Point mutations in a minibinder against a Weissella MmcQ/YjbR family protein

The target was an MmcQ/YjbR family DNA-binding protein from Weissella.

Target sequence: MYTREQLIALVQDHTATHETYPFNKTNSHETIIWTVMKHTASNKITAMIFEREAVLYLTLKLTPDHVDEMIKTRGITRAYHMNKRHWITIAVNDTEATKQEMLGMLAESERLTKQ

Starting binder sequence: SNPNVANIDLQVKMILDANGVDDKTTKKIAKIVMKKLKGDMRAMGKLDKATPDQLFDQMVKVFRKNAADFKKKYGVEIEAVFQ

Predicted complex (target, then binder):
Amino acid sequence: MYTREQLIALVQDHTATHETYPFNKTNSHETIIWTVMKHTASNKITAMIFEREAVLYLTLKLTPDHVDEMIKTRGITRAYHMNKRHWITIAVNDTEATKQEMLGMLAESERLTKQ
Amino acid sequence: SNPNVANIDLQVKMILDANGVDDKTTKKIAKIVMKKLKGDMRAMGKLDKATPDQLFDQMVKVFRKNAADFKKKYGVEIEAVFQ
Repeated sequence: MYTREQLIALVQDHTATHETYPFNKTNSHETIIWTVMKHTASNKITAMIFEREAVLYLTLKLTPDHVDEMIKTRGITRAYHMNKRHWITIAVNDTEATKQEMLGMLAESERLTKQ
Repeated sequence: SNPNVANIDLQVKMILDANGVDDKTTKKIAKIVMKKLKGDMRAMGKLDKATPDQLFDQMVKVFRKNAADFKKKYGVEIEAVFQ
């Protein structure tokens, strides 16, 4: 069971990313807090963390074939606000994916976004 | 007002940001895309009831139509954005 803070730490500990909030600036009407973990080398999004209706989510980039495979897993869907061919969203506390599977996907997301 | 329009504006910004477009450029491109997208949908009489899929399709058309300008002015490769 991950808290938001534990999930942010997990991403920081396993990737060269930093925490940003580009969609929740002053005068934003956005009610969801979007924690955007950007890769230090490329400034691309490696991971996005948000809560919606008390569910904690992690959004990651994968190859299209890997997206097609992983969305068959309970708790993993195509990303809501991203390119659906390349991005998945994991309900990290409500998925069949193991921690090792999530770390593998996180490593893939870093590989795809560091350049 | 159509809430899907606010969602597509956020989606435009997230897609640009996901591809490494800096915050200042993202805001400029998003403003242009949203103005043209809403204008197009309004001209077709569809803006008030546009679905998320209809708005996404129109967003892609606007990006592709303006690809040369976005590359020239901002250095943004539009086809790379949708990879």

All structures and effects described here were predicted by a model, and none was checked by experiment.

Trial 1. The mutation K13F, in helix 1 of the starting binder, was expected to hurt binding. Binder Lys13 had rested against target Phe23, whereas the model could not place the phenylalanine variant reliably, so no new contacts were available to explain the result. The starting design remained the template, the best design so far and the one on which the next mutation was made.

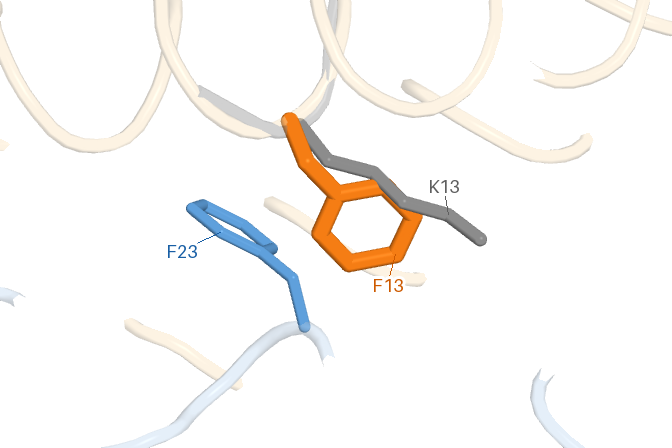
Close-up of K13F with target Phe23, with the old side chain in gray, the new one in orange and target residues in blue. In every panel, a dashed line is a polar contact in that particular model; the text follows the consensus of the predictions, so the two can differ.

Trial 2. Q11S, also in helix 1, was computed to be strongly favorable. Binder Gln11 had only packed against target His81, while Ser11 both packed against it and formed a hydrogen bond with it. A main-chain hydrogen bond also appeared between binder Ala18 and target Ile45, suggesting that the shorter side chain let the helix settle closer to the target. The Q11S variant became the template.

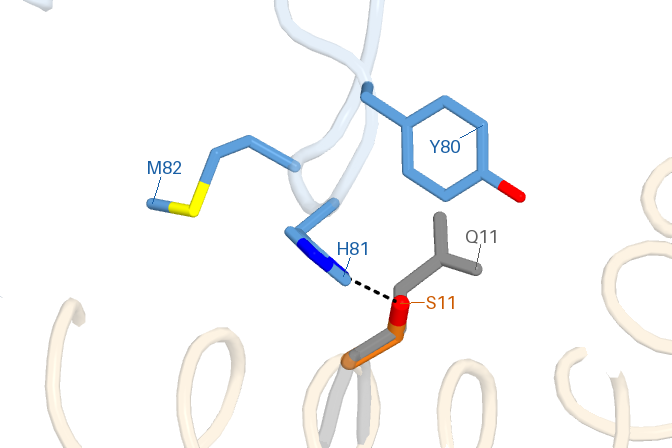
Q11S with target Tyr80, His81 and Met82.

Trial 3. In helix 2, D23E left predicted binding about the same. Binder Asp23 only grazed target Lys25 in this template, and the longer glutamate formed a salt bridge with it. That pairing may have been worth little because water competes for both charges. Asp23 was retained.

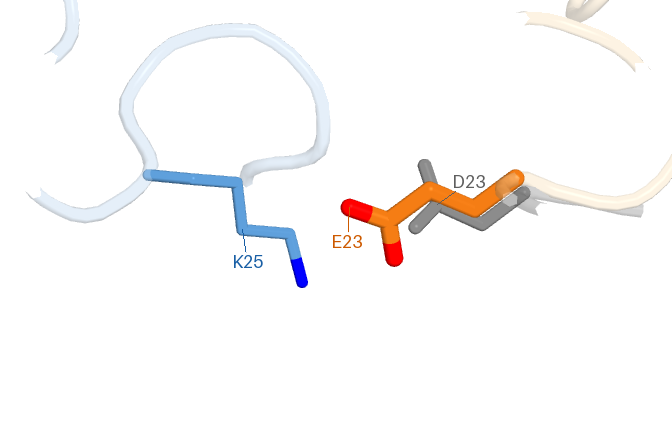
D23E with target Lys25.

Trial 4. By the model, M14V in helix 1 made the design much less likely to bind. Binder Met14 had lain against target Phe23, Trp34, Met48, His81 and Met82. Valine no longer reached Trp34, and the main-chain bond from binder Ala18 to target Ile45 disappeared. A long, flexible methionine probably filled this largely hydrophobic site in a way that a short, branched residue could not. The template kept Met14.

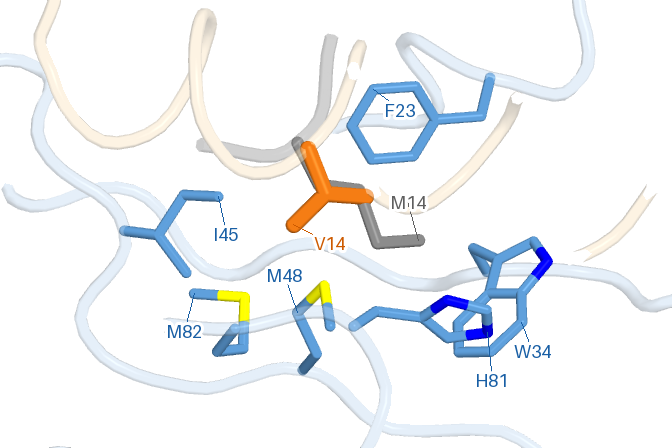
M14V with target Phe23, Trp34, Ile45, Met48, His81 and Met82.

Trial 5. D17W, a turn further along helix 1, was computed to be strongly unfavorable. Binder Asp17 had touched target Phe23 and Ile45 and engaged target Lys38 through a salt bridge and a backbone hydrogen bond. Tryptophan contacted target Pro22, Phe23 and Ile45 but gave up the links to Lys38, and binder Ala18 lost its bond to target Ile45. The bulky ring may have displaced this end of the helix. The mutation was discarded.

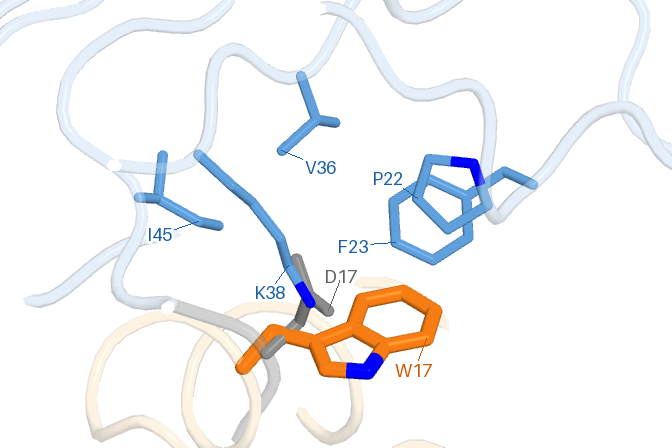
D17W with target Pro22, Phe23, Val36, Lys38 and Ile45.

Trial 6. The helix 3 mutation F56W was expected to help. Binder Phe56 had made only glancing contact with target His81, Met82 and Lys84, whereas Trp56 packed against His81, Met82 and Asn83. Binder Asn7 also came to rest on target His81. The larger ring appeared to span a gap to this target loop, and Trp56 joined Ser11 in the template.

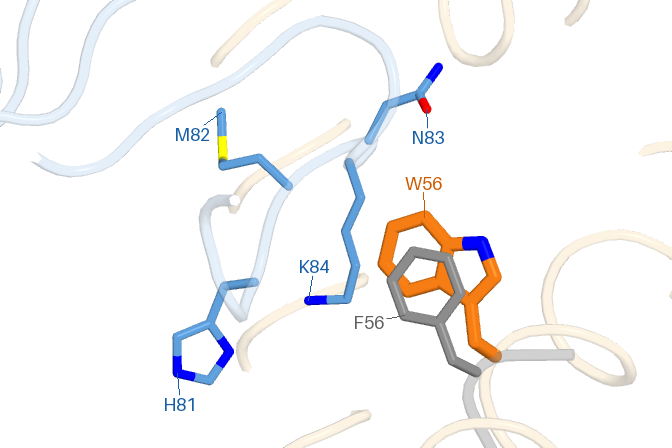
F56W with target His81, Met82, Asn83 and Lys84.

Trial 7. At the same position, W56N made binding less likely in the model. The packing of binder Trp56 against target His81, Met82 and Asn83 gave way to an asparagine with no persistent target contact, and binder Asn7 ceased to pack against His81. This supported the inference that position 56 needed a large side chain to reach the loop. Trp56 stayed.

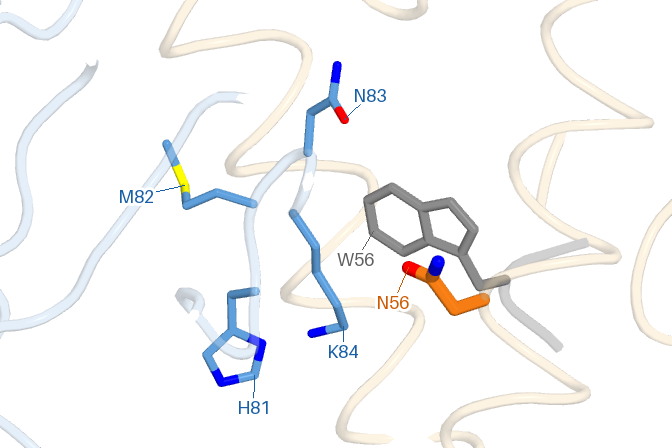
W56N with target His81, Met82, Asn83 and Lys84.

Trial 8. A18L, near the end of helix 1, was expected to hurt binding substantially. Leucine kept the contact of binder Ala18 with target Ile45 and reached target Met82, while binder Pro52 gained contact with target Tyr80. However, the main-chain bond to Ile45 was lost, and binder Asp17 lost both its backbone hydrogen bond to target Lys38 and its packing on Ile45. The added bulk probably held the two backbones apart, at a cost the new packing did not repay. Ala18 was retained.

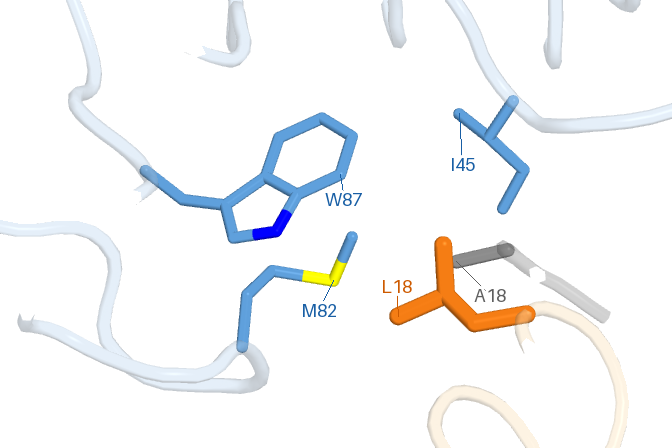
A18L with target Ile45, Met82 and Trp87.

Trial 9. With L10E in helix 1, the design was far less likely to bind, by the model. Binder Leu10 had sat against the rings of target Phe23, Trp34 and His81, and no dependable bound arrangement emerged for the glutamate variant. Burying a charge in this aromatic patch was a plausible cause, although there were no new contacts to confirm it. The template was unchanged.

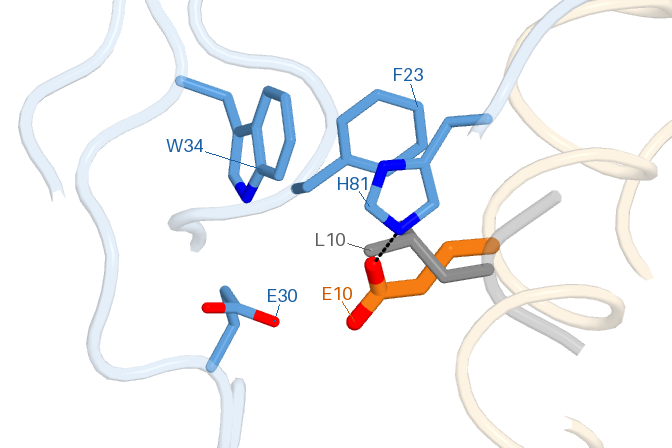
L10E with target Phe23, Glu30, Trp34 and His81.

Trial 10. D17V, in helix 1, was computed to be favorable. Valine preserved the packing of binder Asp17 against target Phe23 and Ile45, but not its contact with Pro22 or its salt bridge and backbone hydrogen bond with Lys38. Binder Asp23 now paired with target Lys38, and binder Gly20 gained a backbone hydrogen bond to target Asn43. A compact nonpolar residue seemed to suit the space by Phe23 and Ile45, and the earlier result with tryptophan was probably due more to bulk than to the missing charge. Val17 was carried forward with Ser11 and Trp56.

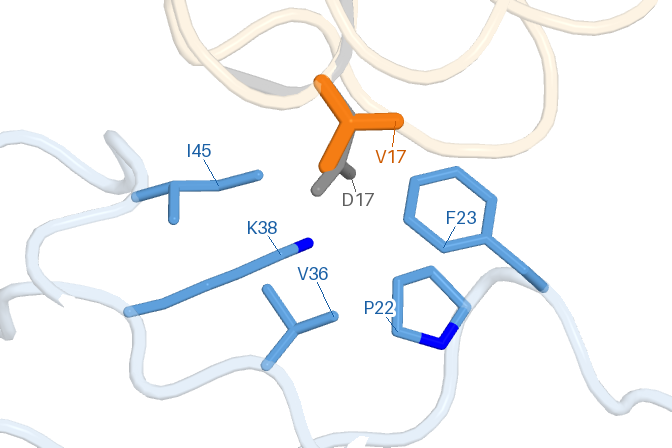
D17V with target Pro22, Phe23, Val36, Lys38 and Ile45.

Trial 11. The helix 1 mutation L10V was expected to hurt. Valine still touched target His81 but fell short of Phe23 and Trp34, which binder Leu10 had reached. Binder Asn7 also lost its packing on target Tyr80 and its backbone hydrogen bond to His81, and binder Gly20 lost its bond to target Asn43. Together with L10E, this suggested that the position needed length as well as nonpolar character. Leu10 was kept.

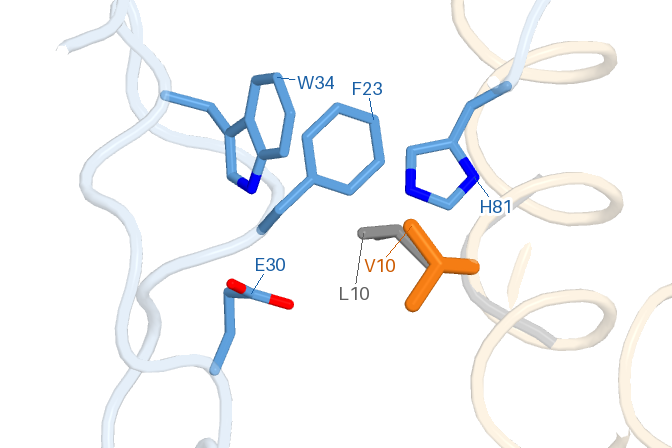
L10V with target Phe23, Glu30, Trp34 and His81.

Trial 12. N7R, earlier in helix 1, was computed to be roughly neutral. Like binder Asn7, arginine lay against target Tyr80 and made a backbone hydrogen bond to target His81, although it no longer packed on that histidine. The preserved interactions apparently did not require asparagine. The mutation was not adopted.

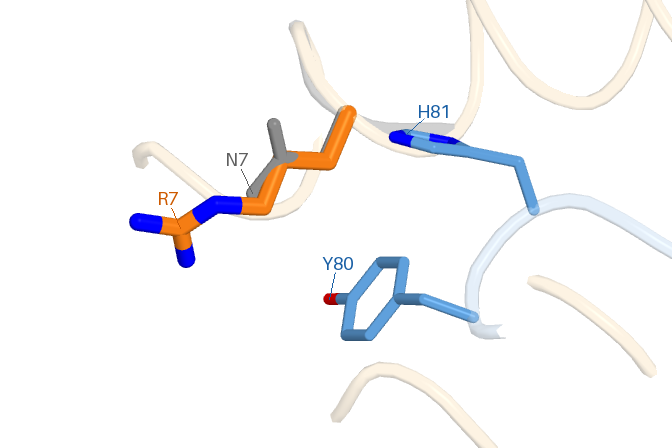
N7R with target Tyr80 and His81.

Trial 13. In the model, A18M in helix 1 made binding much less likely. Methionine touched target Ile45, as binder Ala18 had, and extended to target Met82 and Trp87. Yet the main-chain bond to Ile45 was lost, along with the bond from binder Gly20 to target Asn43. As with leucine, broader side-chain contact came at the expense of backbone bonding, implying that a small residue was needed for close approach. The template kept Ala18.

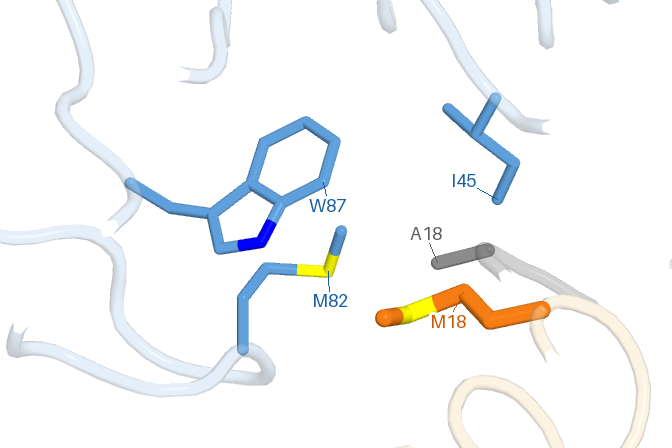
A18M with target Ile45, Met82 and Trp87.

Trial 14. N4Q, near the start of helix 1, was expected neither to help nor to hurt. Both side chains merely brushed target Tyr80. Elsewhere, binder Val81 and Gln83 gained backbone hydrogen bonds to target Asn83 and Arg85, respectively, while binder Phe82 lost its bond to target Asn83 and binder Asn7 lost its packing on target His81. These shifts may have offset one another, and Asn4 was retained.

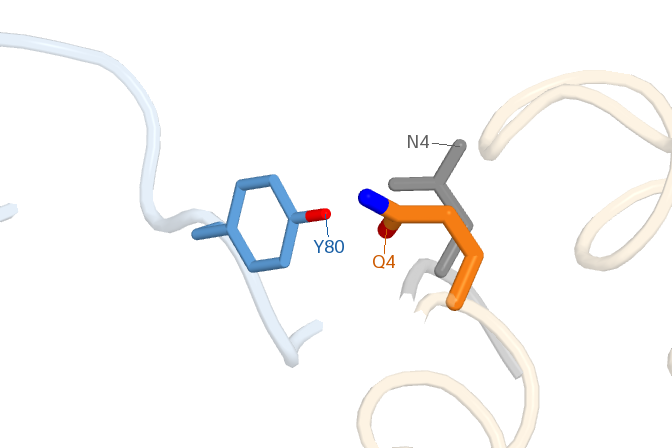
N4Q with target Tyr80.

Trial 15. At the end of helix 1, N19D left the design about as likely to bind, by the model. Aspartate, like binder Asn19, had only marginal contact with target Lys44, so the new negative charge yielded no salt bridge. The backbone hydrogen bond from binder Phe82 to target Asn83 was lost without evident cost. The template was unchanged.

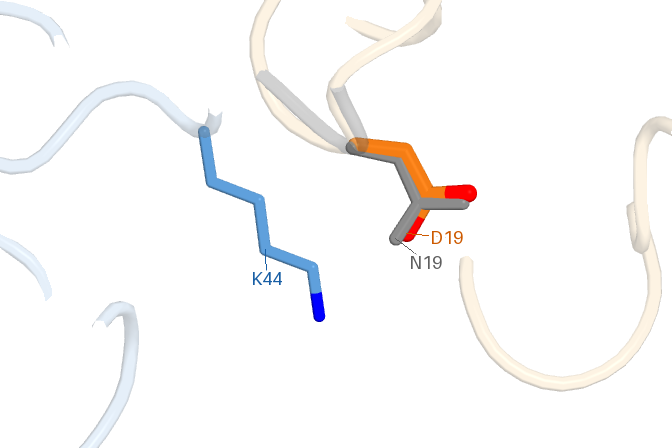
N19D with target Lys44.

Trial 16. D23E in helix 2, now made on the template carrying Trp56 and Val17, was computed to be about neutral. Binder Asp23 had formed salt bridges with target Lys25 and Lys38, whereas glutamate paired only with Lys25. Either acid thus seemed adequate beside these lysines, and the exact pairing appeared to matter little. Asp23 stayed.

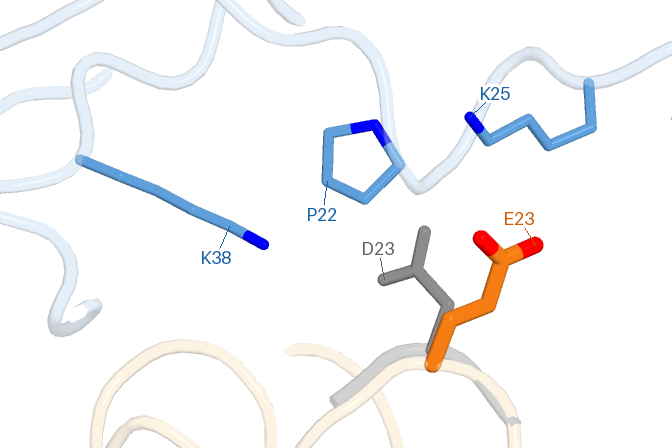
D23E with target Pro22, Lys25 and Lys38.

Trial 17. K13H, in helix 1, was expected to make little difference. Histidine leaned on target Phe23 as binder Lys13 had. A ring was therefore tolerated here, and the contrast with phenylalanine may have reflected a preference for some polarity, though the contacts did not establish this. Lys13 was retained.

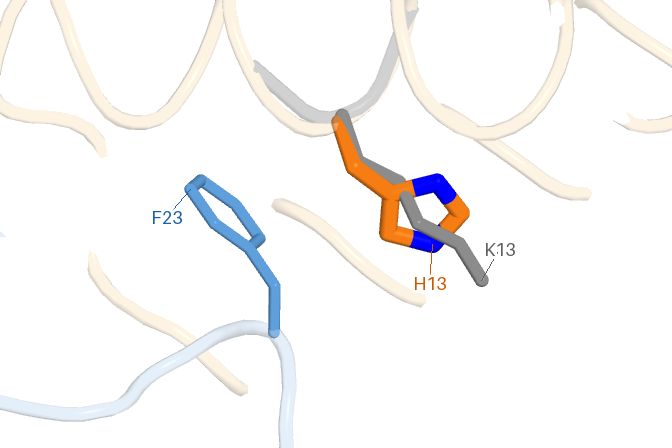
K13H with target Phe23.

Trial 18. The helix 1 mutation N19V had no appreciable effect on modelled binding. Valine, like binder Asn19, only skimmed target Lys44. With amide, acidic and nonpolar side chains performing alike, position 19 probably lay at the edge of the interface. The mutation was not carried forward.

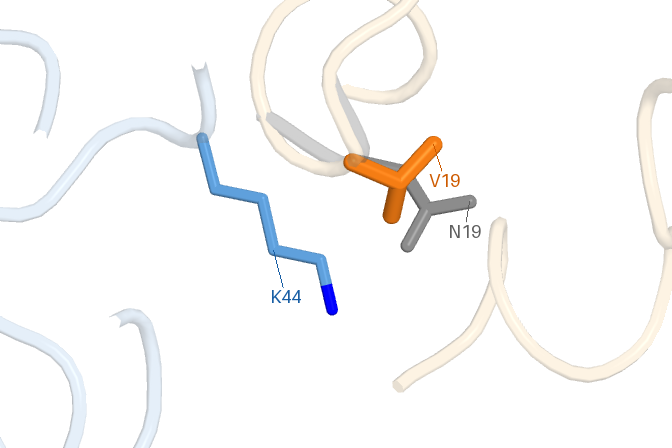
N19V with target Lys44.

Trial 19. N7F, in helix 1, was computed to be neither favorable nor unfavorable. Phenylalanine reproduced the packing of binder Asn7 against target Tyr80 and His81 and the backbone hydrogen bond to His81. Asparagine, arginine and phenylalanine all supported that bond and the Tyr80 contact, which may explain their equivalence. The template kept Asn7.

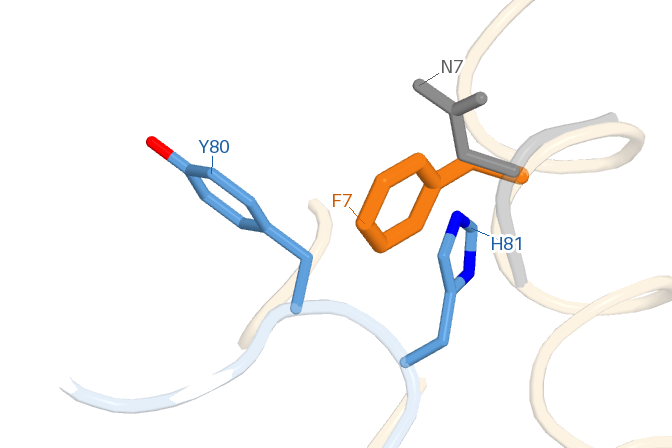
N7F with target Tyr80 and His81.

The best design overall was Q11S/D17V/F56W, the template established in trial 10. By the model it was far more likely to bind than the starting design, and its interface was predicted with confidence.

Final binder sequence: SNPNVANIDLSVKMILVANGVDDKTTKKIAKIVMKKLKGDMRAMGKLDKATPDQLWDQMVKVFRKNAADFKKKYGVEIEAVFQ

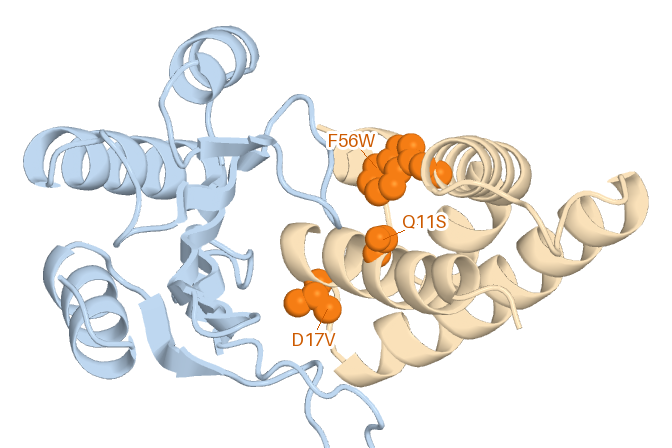
The whole final complex, with the target in pale blue, the binder in pale orange and the side chains changed by Q11S/D17V/F56W as orange spheres.

Taken together, the predictions favored a binder whose first helix laid long nonpolar side chains on the target patch formed by Phe23, Trp34, Met48, His81 and Met82. Binder Leu10 and Met14 filled this role. Smaller residues were preferred around them: serine at binder position 11 to hydrogen bond with target His81, valine at 17 to fit against target Phe23 and Ile45, and alanine at 18 to allow a main-chain bond with Ile45. From helix 3, a large aromatic residue, binder Trp56, was favored for reaching target Met82 and Asn83.

The model was more permissive elsewhere, accepting either acid at binder position 23 near target Lys25 and Lys38, lysine or histidine at 13, and each substitution tried at 4, 7 and 19. It disfavored glutamate at 10, shortening to valine at 10 or 14, phenylalanine at 13 and a small polar residue at 56. Added bulk at 17 or 18 was strongly disfavored, since those variants reached additional target residues but lost the main-chain bond to target Ile45.